An arginine on a loop near the end of the target's chain holds out a positive charge at one edge of a binding site built largely from strands. The target is a stress-response A/B barrel domain-containing protein from Aspergillaceae, possibly just one domain of it, and the binder is a 63-residue helical minibinder. All structures and binding effects here are computed, and none has been measured.

Target sequence: MPITHLVLFQFKSDVNPDTVNGACARMLALKDTCLHPASRQPYIRASSGGVDNSIEGIQFPTVGDRDYYVREDPAHQAFIRSLDGLIEKAQVQTLFPRAKAG

Starting binder: NEELERLKRERLEAEDHLDDLLGDDPDNQERAAKSPEYRAALRELARIQQKVWALERIIKEQQ

A model of the two together, with the target as the first chain:
Amino acid sequence: MPITHLVLFQFKSDVNPDTVNGACARMLALKDTCLHPASRQPYIRASSGGVDNSIEGIQFPTVGDRDYYVREDPAHQAFIRSLDGLIEKAQVQTLFPRAKAG
Amino acid sequence: NEELERLKRERLEAEDHLDDLLGDDPDNQERAAKSPEYRAALRELARIQQKVWALERIIKEQQ
């Protein structure tokens, strides 16, 4: 079952624009750097957002892929650590398919 | 707080709109995610979320 994972940020007001741009670029690069541990292949289906949105939408093919991303993926964990001290607010939302498979 | 609840309903509707734009076809999701419509919907959701955070801060500061 495909899942949309949304991450919404507010950067601290004293973070300069170049740092914000870098963080957003690293966020978008996760589509290429997050690799599934079994297949060793990228598993994020799509990623969209950018510096002017303070939001990223990430498409996963399955709940298992999203769970791995959140809990274990070392590229994602490194990205989260790189945000330390930069974020004022964050919100994570999961969008379930409108017509549930079932 | 009635206004906060209204904003949260608007947020849910914006989330539903994002899901509608992506559709059910996984082969089309990457293309849909790049569309101007999807990017605009992401900006709108972000705008609503910023309003939620601002209102929550005001309510907290009034306590």

Each mutant is built on the best design so far, called the baseline, and compared with it. Mutations always refer to the binder.

## Y38F and L42A

In the binder's third helix, Tyr38 rests against target Ser48, and Leu42 against target Ser48 and Ile55. Y38F removes a hydroxyl, while L42A leaves only a methyl group.

Against the target, this form is predicted to perform worse than the baseline. It has no reliable placement. Lost nonpolar contact is a plausible cause, but the two effects cannot be separated.

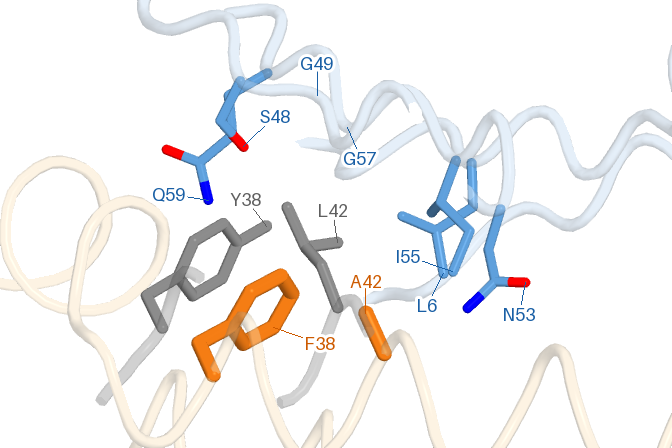
Y38F and L42A near target Ser48, Ile55 and Gln59, with old side chains gray, new ones orange and target residues blue. Here and below, any dashes link polar atoms that lie close in one sampled model; only those that persist from model to model count as bonds in the text.

## L22Y and P26E

Binder Leu22, in the first helix, contacts target Gln59, and binder Pro26, in the second, contacts target Arg45. L22Y adds an aromatic ring and P26E a negative charge.

The mutant is expected to lose affinity, and its position on the target becomes uncertain. An acid near an arginine looks attractive, but any benefit could be hidden by the bulkier tyrosine.

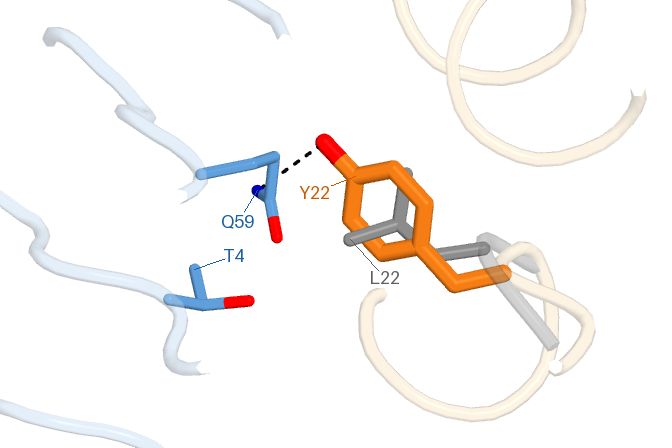
L22Y beside target Thr4 and Gln59.

## D16S

Asp16, in the binder's first helix, only grazes target Arg98. D16S makes it smaller and neutral.

Versus the baseline, D16S is predicted to bind about equally well. The serine makes no lasting target contact, and binder Gln49 slips off target Gln91. The acid seems to contribute little here, so the baseline keeps it without evidence that it is needed.

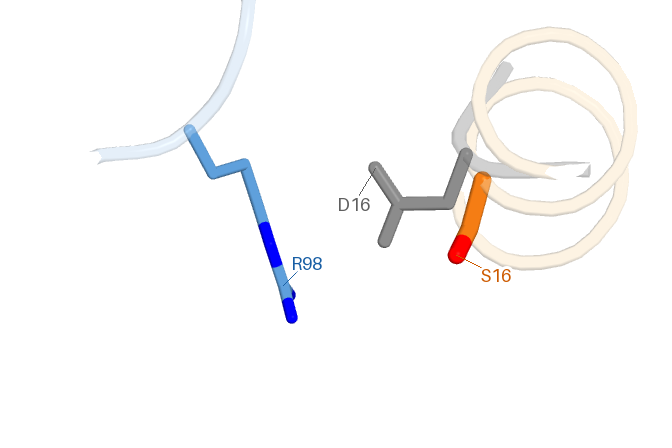
D16S beside target Arg98.

## L22V and A46I

L22V shortens the binder leucine that meets target Gln59. A46I enlarges a third-helix alanine lying against target Ile55.

For binding, the pair is predicted to be harmful, and no dependable complex emerges. Both new residues branch close to the backbone, which suits helices less well. Either could also spoil the local fit.

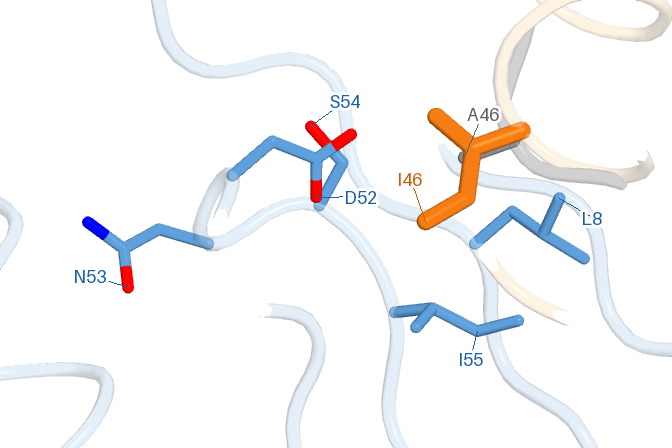
A46I among target Leu8, Asn53 and Ile55.

## A46S

A46S adds just a hydroxyl to the binder alanine that touches target Ile55.

The mutant is predicted to be a better binder than the baseline. Ser46 keeps that contact, leans on target Asn53 and hydrogen bonds to its backbone. Farther off, binder Gln29 gains a hydrogen bond to target Arg45, and binder Glu30 meets target Ala46. A small polar group may suit this spot by reaching the backbone without crowding it. A46S joins the baseline.

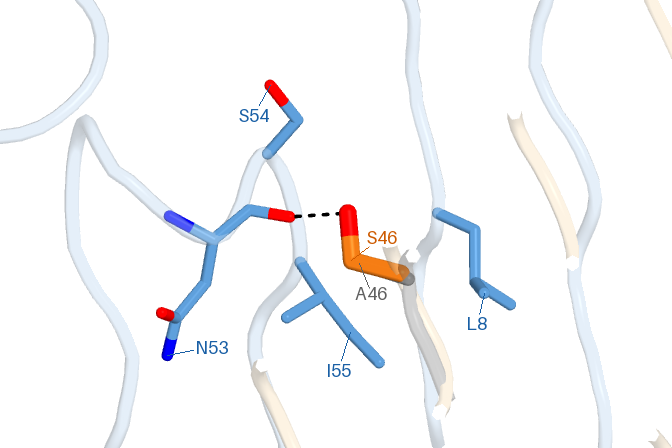
A46S near target Asn53, Ser54 and Ile55.

## R43W

Arg43, in the binder's third helix, lies against target Asn53. R43W replaces its flexible, charged chain with a broad ring.

Against the target, this form is modelled to perform worse than the baseline. Trp43 touches target Val51 instead, and binder Gln29 loses its hydrogen bond to target Arg45. A flexible polar residue may suit these largely polar surroundings better.

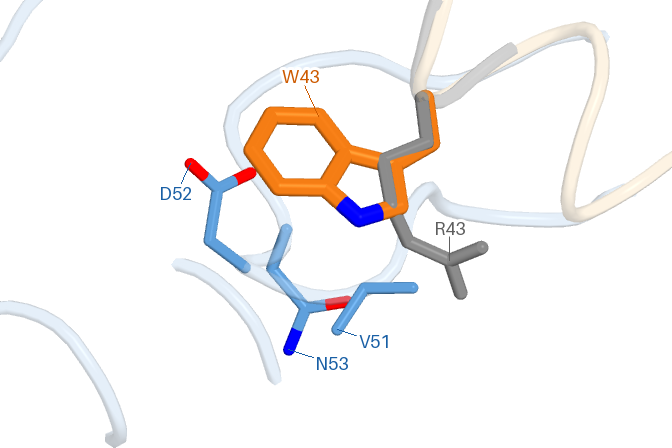
R43W near target Val51, Asp52 and Asn53.

## R39K and W53L

Both mutations fall in the binder's third helix. Arg39 only brushes target Ser48, Gly49 and Asn53, whereas Trp53 spreads across target Leu8, Phe9, Gln10, Lys89 and Ala90.

The mutant is expected to lose a great deal of affinity, and it cannot be placed reliably. Leucine cannot cover the area of a tryptophan ring, making W53L the likelier cause, although neither mutation is tested alone.

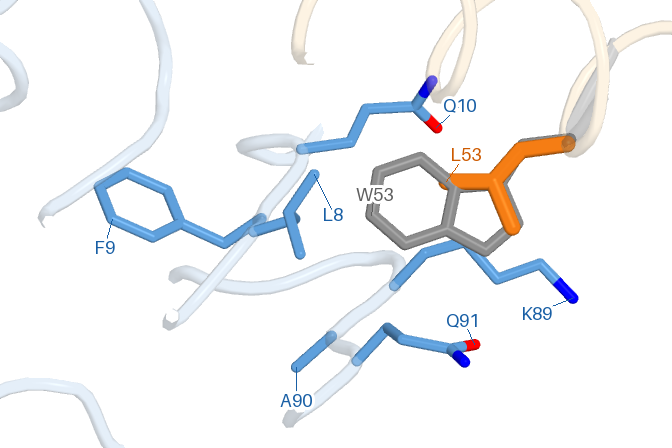
W53L, laid onto the earlier design's pose, near target Leu8, Phe9, Gln10, Lys89 and Ala90.

## P26L

In the current baseline, binder Pro26 makes only glancing contact with target Pro2 and Arg45. P26L substitutes a longer nonpolar side chain.

Versus the baseline, P26L is predicted to bind better. Leu26 settles against target Pro2, Arg45 and Pro61, probably helped by its extra reach toward the proline rings.

Other contacts shift too. Binder Glu30 moves its salt bridge from target Lys31 to Arg45, and binder Gln49 hydrogen bonds to target Gln91. Binder Leu18 leaves target Leu6, and binder Gln29 loses its bond to target Arg45. The baseline now carries A46S and P26L.

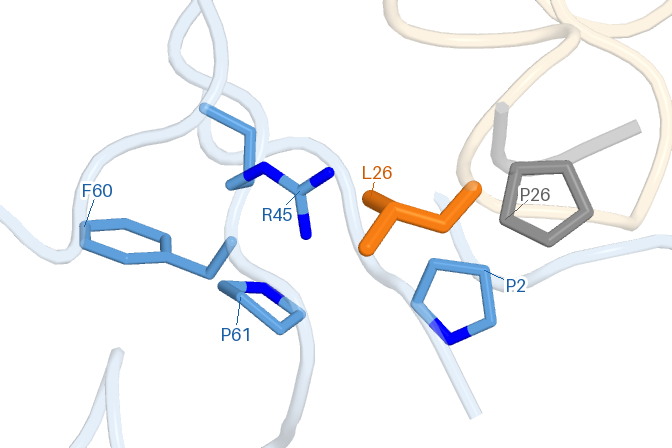
P26L among target Pro2, Arg45, Phe60 and Pro61.

## L18F

Leu18, in the binder's first helix, touches target Leu95. L18F keeps it hydrophobic but makes it larger and flatter.

For binding, L18F is predicted to be very harmful. With no trustworthy complex to inspect, the reason is a guess: the rigid ring may not fit the space that leucine occupies.

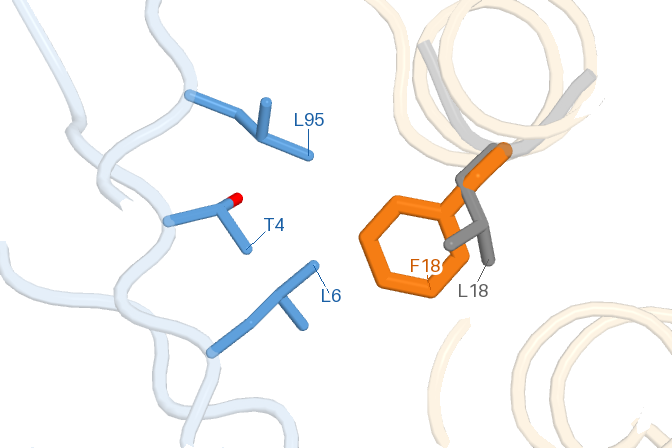
L18F near target Thr4, Leu6 and Leu95.

## L42K

L42K puts a positive charge where binder Leu42 covers target Ser48 and Ile55.

The mutant is predicted to be a far worse binder than the baseline, and it finds no settled position. Burying a charge without a partner is costly. Together with the earlier mutant containing L42A, this suggests a need for nonpolar bulk here.

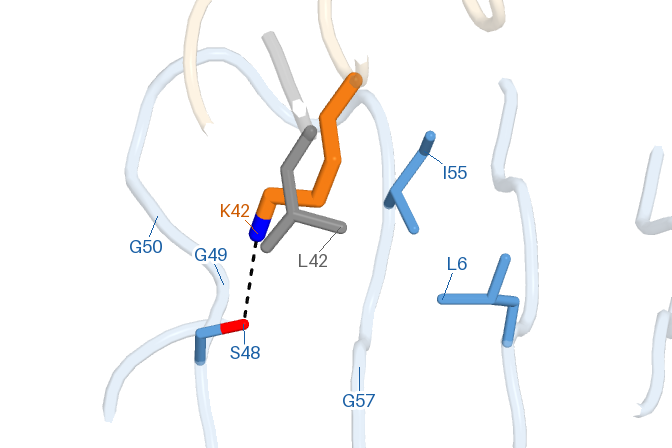
L42K near target Leu6, Ser48 and Ile55.

## D19T and R43K

At this stage, binder Asp19 forms a salt bridge with target Arg98, and binder Arg43 touches target Val51. D19T removes a negative charge from the first helix, while R43K keeps a positive one in the third.

Against the target, this form is predicted to perform far better than the baseline. Thr19 lies against target Arg98, and Lys43 against target Asn53. Binder Asp16 gains a backbone hydrogen bond with target Arg98, and binder Glu30 nestles against target Arg45.

Threonine may fit the arginine's stem well while nearby acids satisfy its charge, but the gain cannot be assigned to either mutation alone. Both join the baseline.

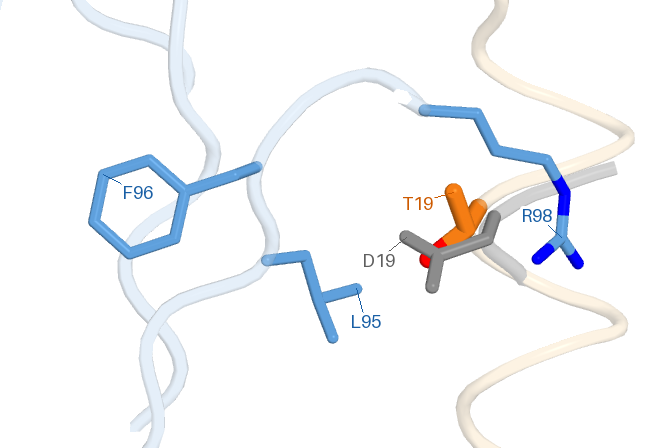
D19T near target Leu95, Phe96 and Arg98.

## L22A and Q29F

Binder Leu22 now contacts target Thr4 and Gln59. Gln29, in the binder's second helix, touches target Pro2 and hydrogen bonds to Thr4. The mutations shrink the first residue and make the second aromatic.

The mutant is expected to lose much of its affinity. Ala22 has no steady partner, while Phe29 lies against target Pro2, Ile3, Thr4 and Gln59 without the hydrogen bond. Losing the leucine, fitting in the ring, or both could be responsible.

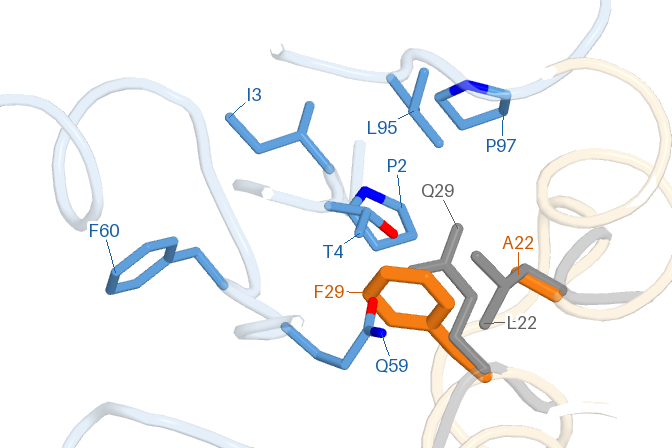
L22A and Q29F near target Pro2, Ile3, Thr4 and Gln59.

## S46A

Binder Ser46 touches target Ile55 and hydrogen bonds to the backbone of target Asn53. S46A restores the original alanine.

Versus the baseline, S46A is computed to bind about equally well. Ala46 touches both residues without the bond. Binder Glu15 gains contact with target Gln93, while binder Asp24 leaves target Pro97.

The hydroxyl's earlier advantage is not evident in this background, so small size may be the steadier requirement. Ser46 stays.

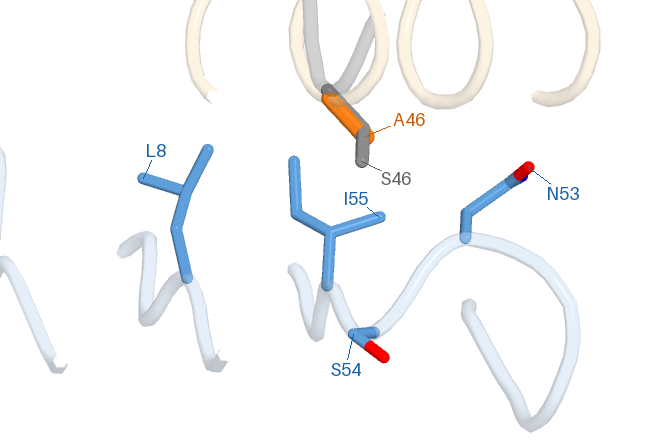
S46A near target Asn53, Ser54 and Ile55.

## K34N

Lys34, in the binder's second helix, has no lasting contact with the target. K34N shortens it and removes its charge.

For binding, the mutation is predicted to be inconsequential, as might be expected away from the interface. Asn34 also finds no partner. Binder Asp16 loses a salt bridge to target Arg98 at no apparent cost, and the baseline is unchanged.

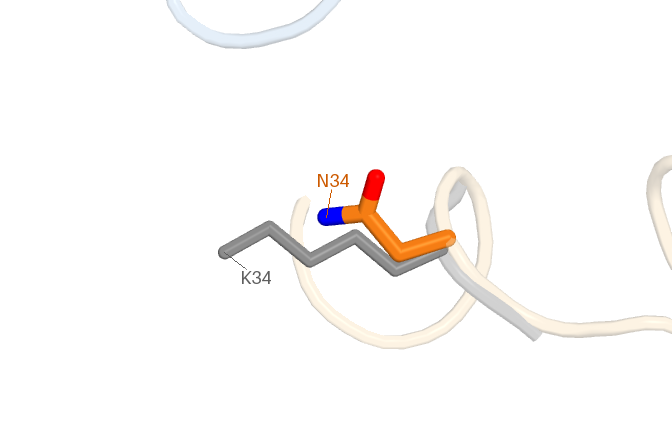
K34N, with no target residue close enough to be drawn.

## Q29T and A41G

Q29T shortens the binder glutamine that touches target Pro2 and hydrogen bonds to Thr4. A41G removes a third-helix methyl group that has no steady target contact.

The mutant is predicted to be about as good a binder as the baseline. Thr29 keeps the contact with target Pro2 but not the hydrogen bond, which therefore looks dispensable. Gly41 stays clear of the target. Binder Leu26 leaves target Pro2, while binder Glu15 and Ala33 meet target Gln93 and Gln59, respectively. Neither mutation is kept.

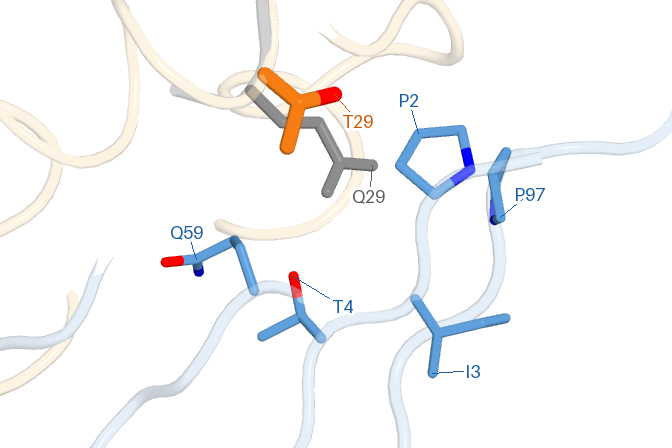
Q29T near target Pro2, Thr4 and Gln59.

## Q49A

Gln49, in the binder's third helix, rests on target Leu8 and hydrogen bonds to target Gln91. Q49A cuts it back to a methyl group.

Against the target, this form is predicted to perform worse than the baseline. Ala49 hardly reaches target Leu8, and binder Glu15 loses contact with target Leu95. Glutamine probably suits this spot because its stem covers a nonpolar neighbor while its amide meets a polar one.

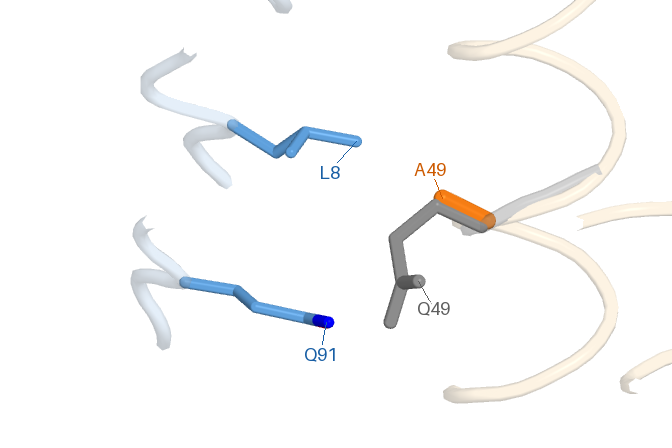
Q49A beside target Leu8 and Gln91.

## E15A

Glu15, in the binder's first helix, leans on target Leu95. E15A removes its charge and most of its length.

The mutant is expected to keep roughly the baseline's affinity. Ala15 only skims target Gln93 and Leu95. Binder Asp16 loses its backbone hydrogen bond with target Arg98, and binder Asp24 leaves target Pro97. These contacts appear to matter little, and Glu15 remains.

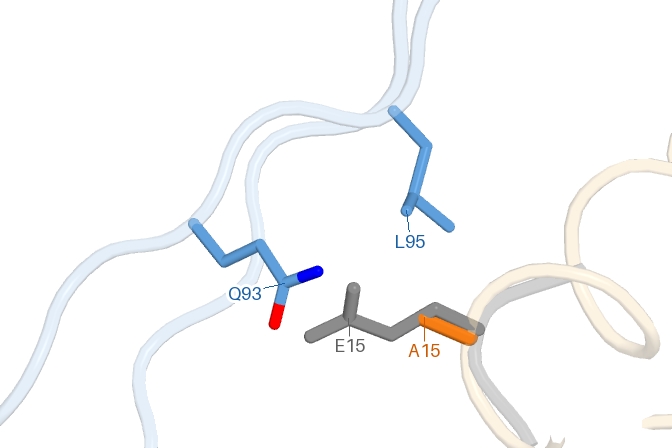
E15A beside target Gln93 and Leu95.

## D24A

Asp24, in the loop after the binder's first helix, touches target Pro97. D24A makes it small and nonpolar.

Versus the baseline, D24A is predicted to bind about equally well. Ala24 just brushes target Pro2 and Pro97, and binder Glu15 gains contact with target Gln93. Binder Asp16, Gln29 and Gln49 lose polar links to target Arg98, Thr4 and Gln91, respectively. The contacts do not explain why this costs so little. The mutation is not adopted.

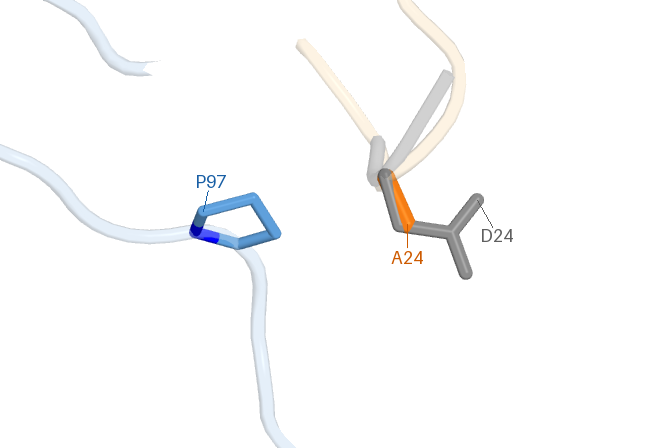
D24A beside target Pro97.

## Q29W

Q29W places a large ring where binder Gln29 touches target Pro2 and hydrogen bonds to Thr4.

For binding, Q29W is predicted to be very harmful. Trp29 lies against target Pro2, Gln59 and Phe60, the hydrogen bond is gone, and binder Asp24 leaves target Pro97. The mutant with threonine here tolerates losing that bond, while both with aromatic rings fare badly, so bulk is the likelier problem.

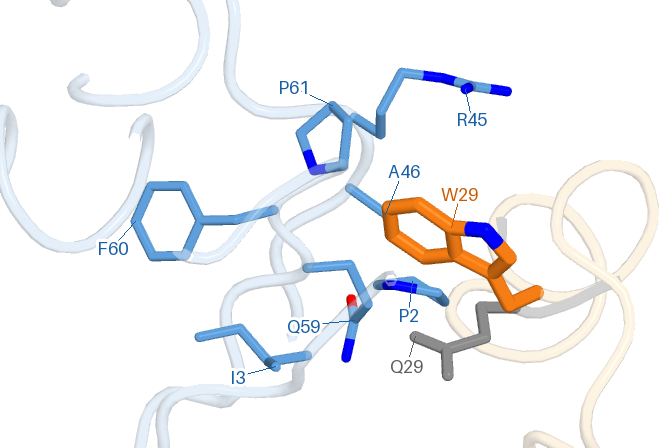
Q29W near target Pro2, Gln59 and Phe60.

## What this target wants

The best design carries D19T, P26L, R43K and A46S. It is predicted to bind far better than the starting design, and its interface is modelled with confidence.

Final binder: NEELERLKRERLEAEDHLTDLLGDDLDNQERAAKSPEYRAALKELSRIQQKVWALERIIKEQQ

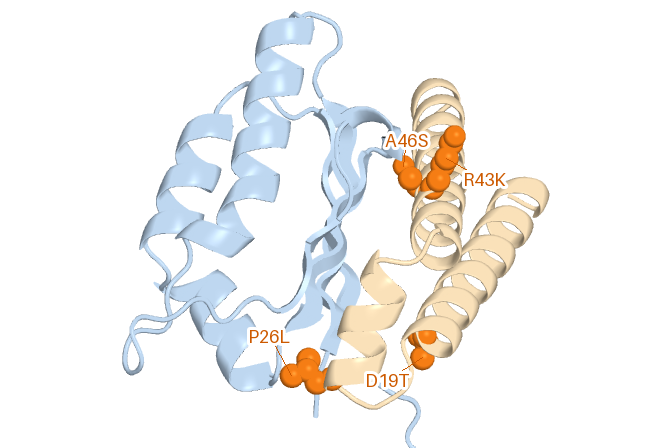
The final complex, with the target pale blue, the binder pale orange and the side chains that differ from the start as orange spheres.

The predictions favor well-fitted nonpolar side chains on the binder: Leu18 against target Leu95, Leu26 against target Pro2, Arg45 and Pro61, and Leu42 against target Ser48 and Ile55. They also support keeping binder Leu22 by target Thr4 and Gln59, and the broad ring of binder Trp53 over target Leu8 and its neighbors, though these two are changed only in double mutants.

Among the binder's polar positions, the predictions favor glutamine at 49, spanning target Leu8 and Gln91, and a small residue at 46, where serine can reach the backbone of target Asn53. Threonine at 19, by target Arg98, and lysine at 43, by target Asn53, are favored as a pair. Binder Asp20 and Glu30 form salt bridges with target Arg98 and Arg45, respectively, but their importance is untested. Binder positions 15, 16, 24 and 34 tolerate the smaller residues tried.

The predictions argue against aromatic rings at binder positions 18, 29 and 43, a positive charge at 42, and cutting 49 back to alanine. Overall, they favor side chains sized to their local space over ones that simply touch more of the target.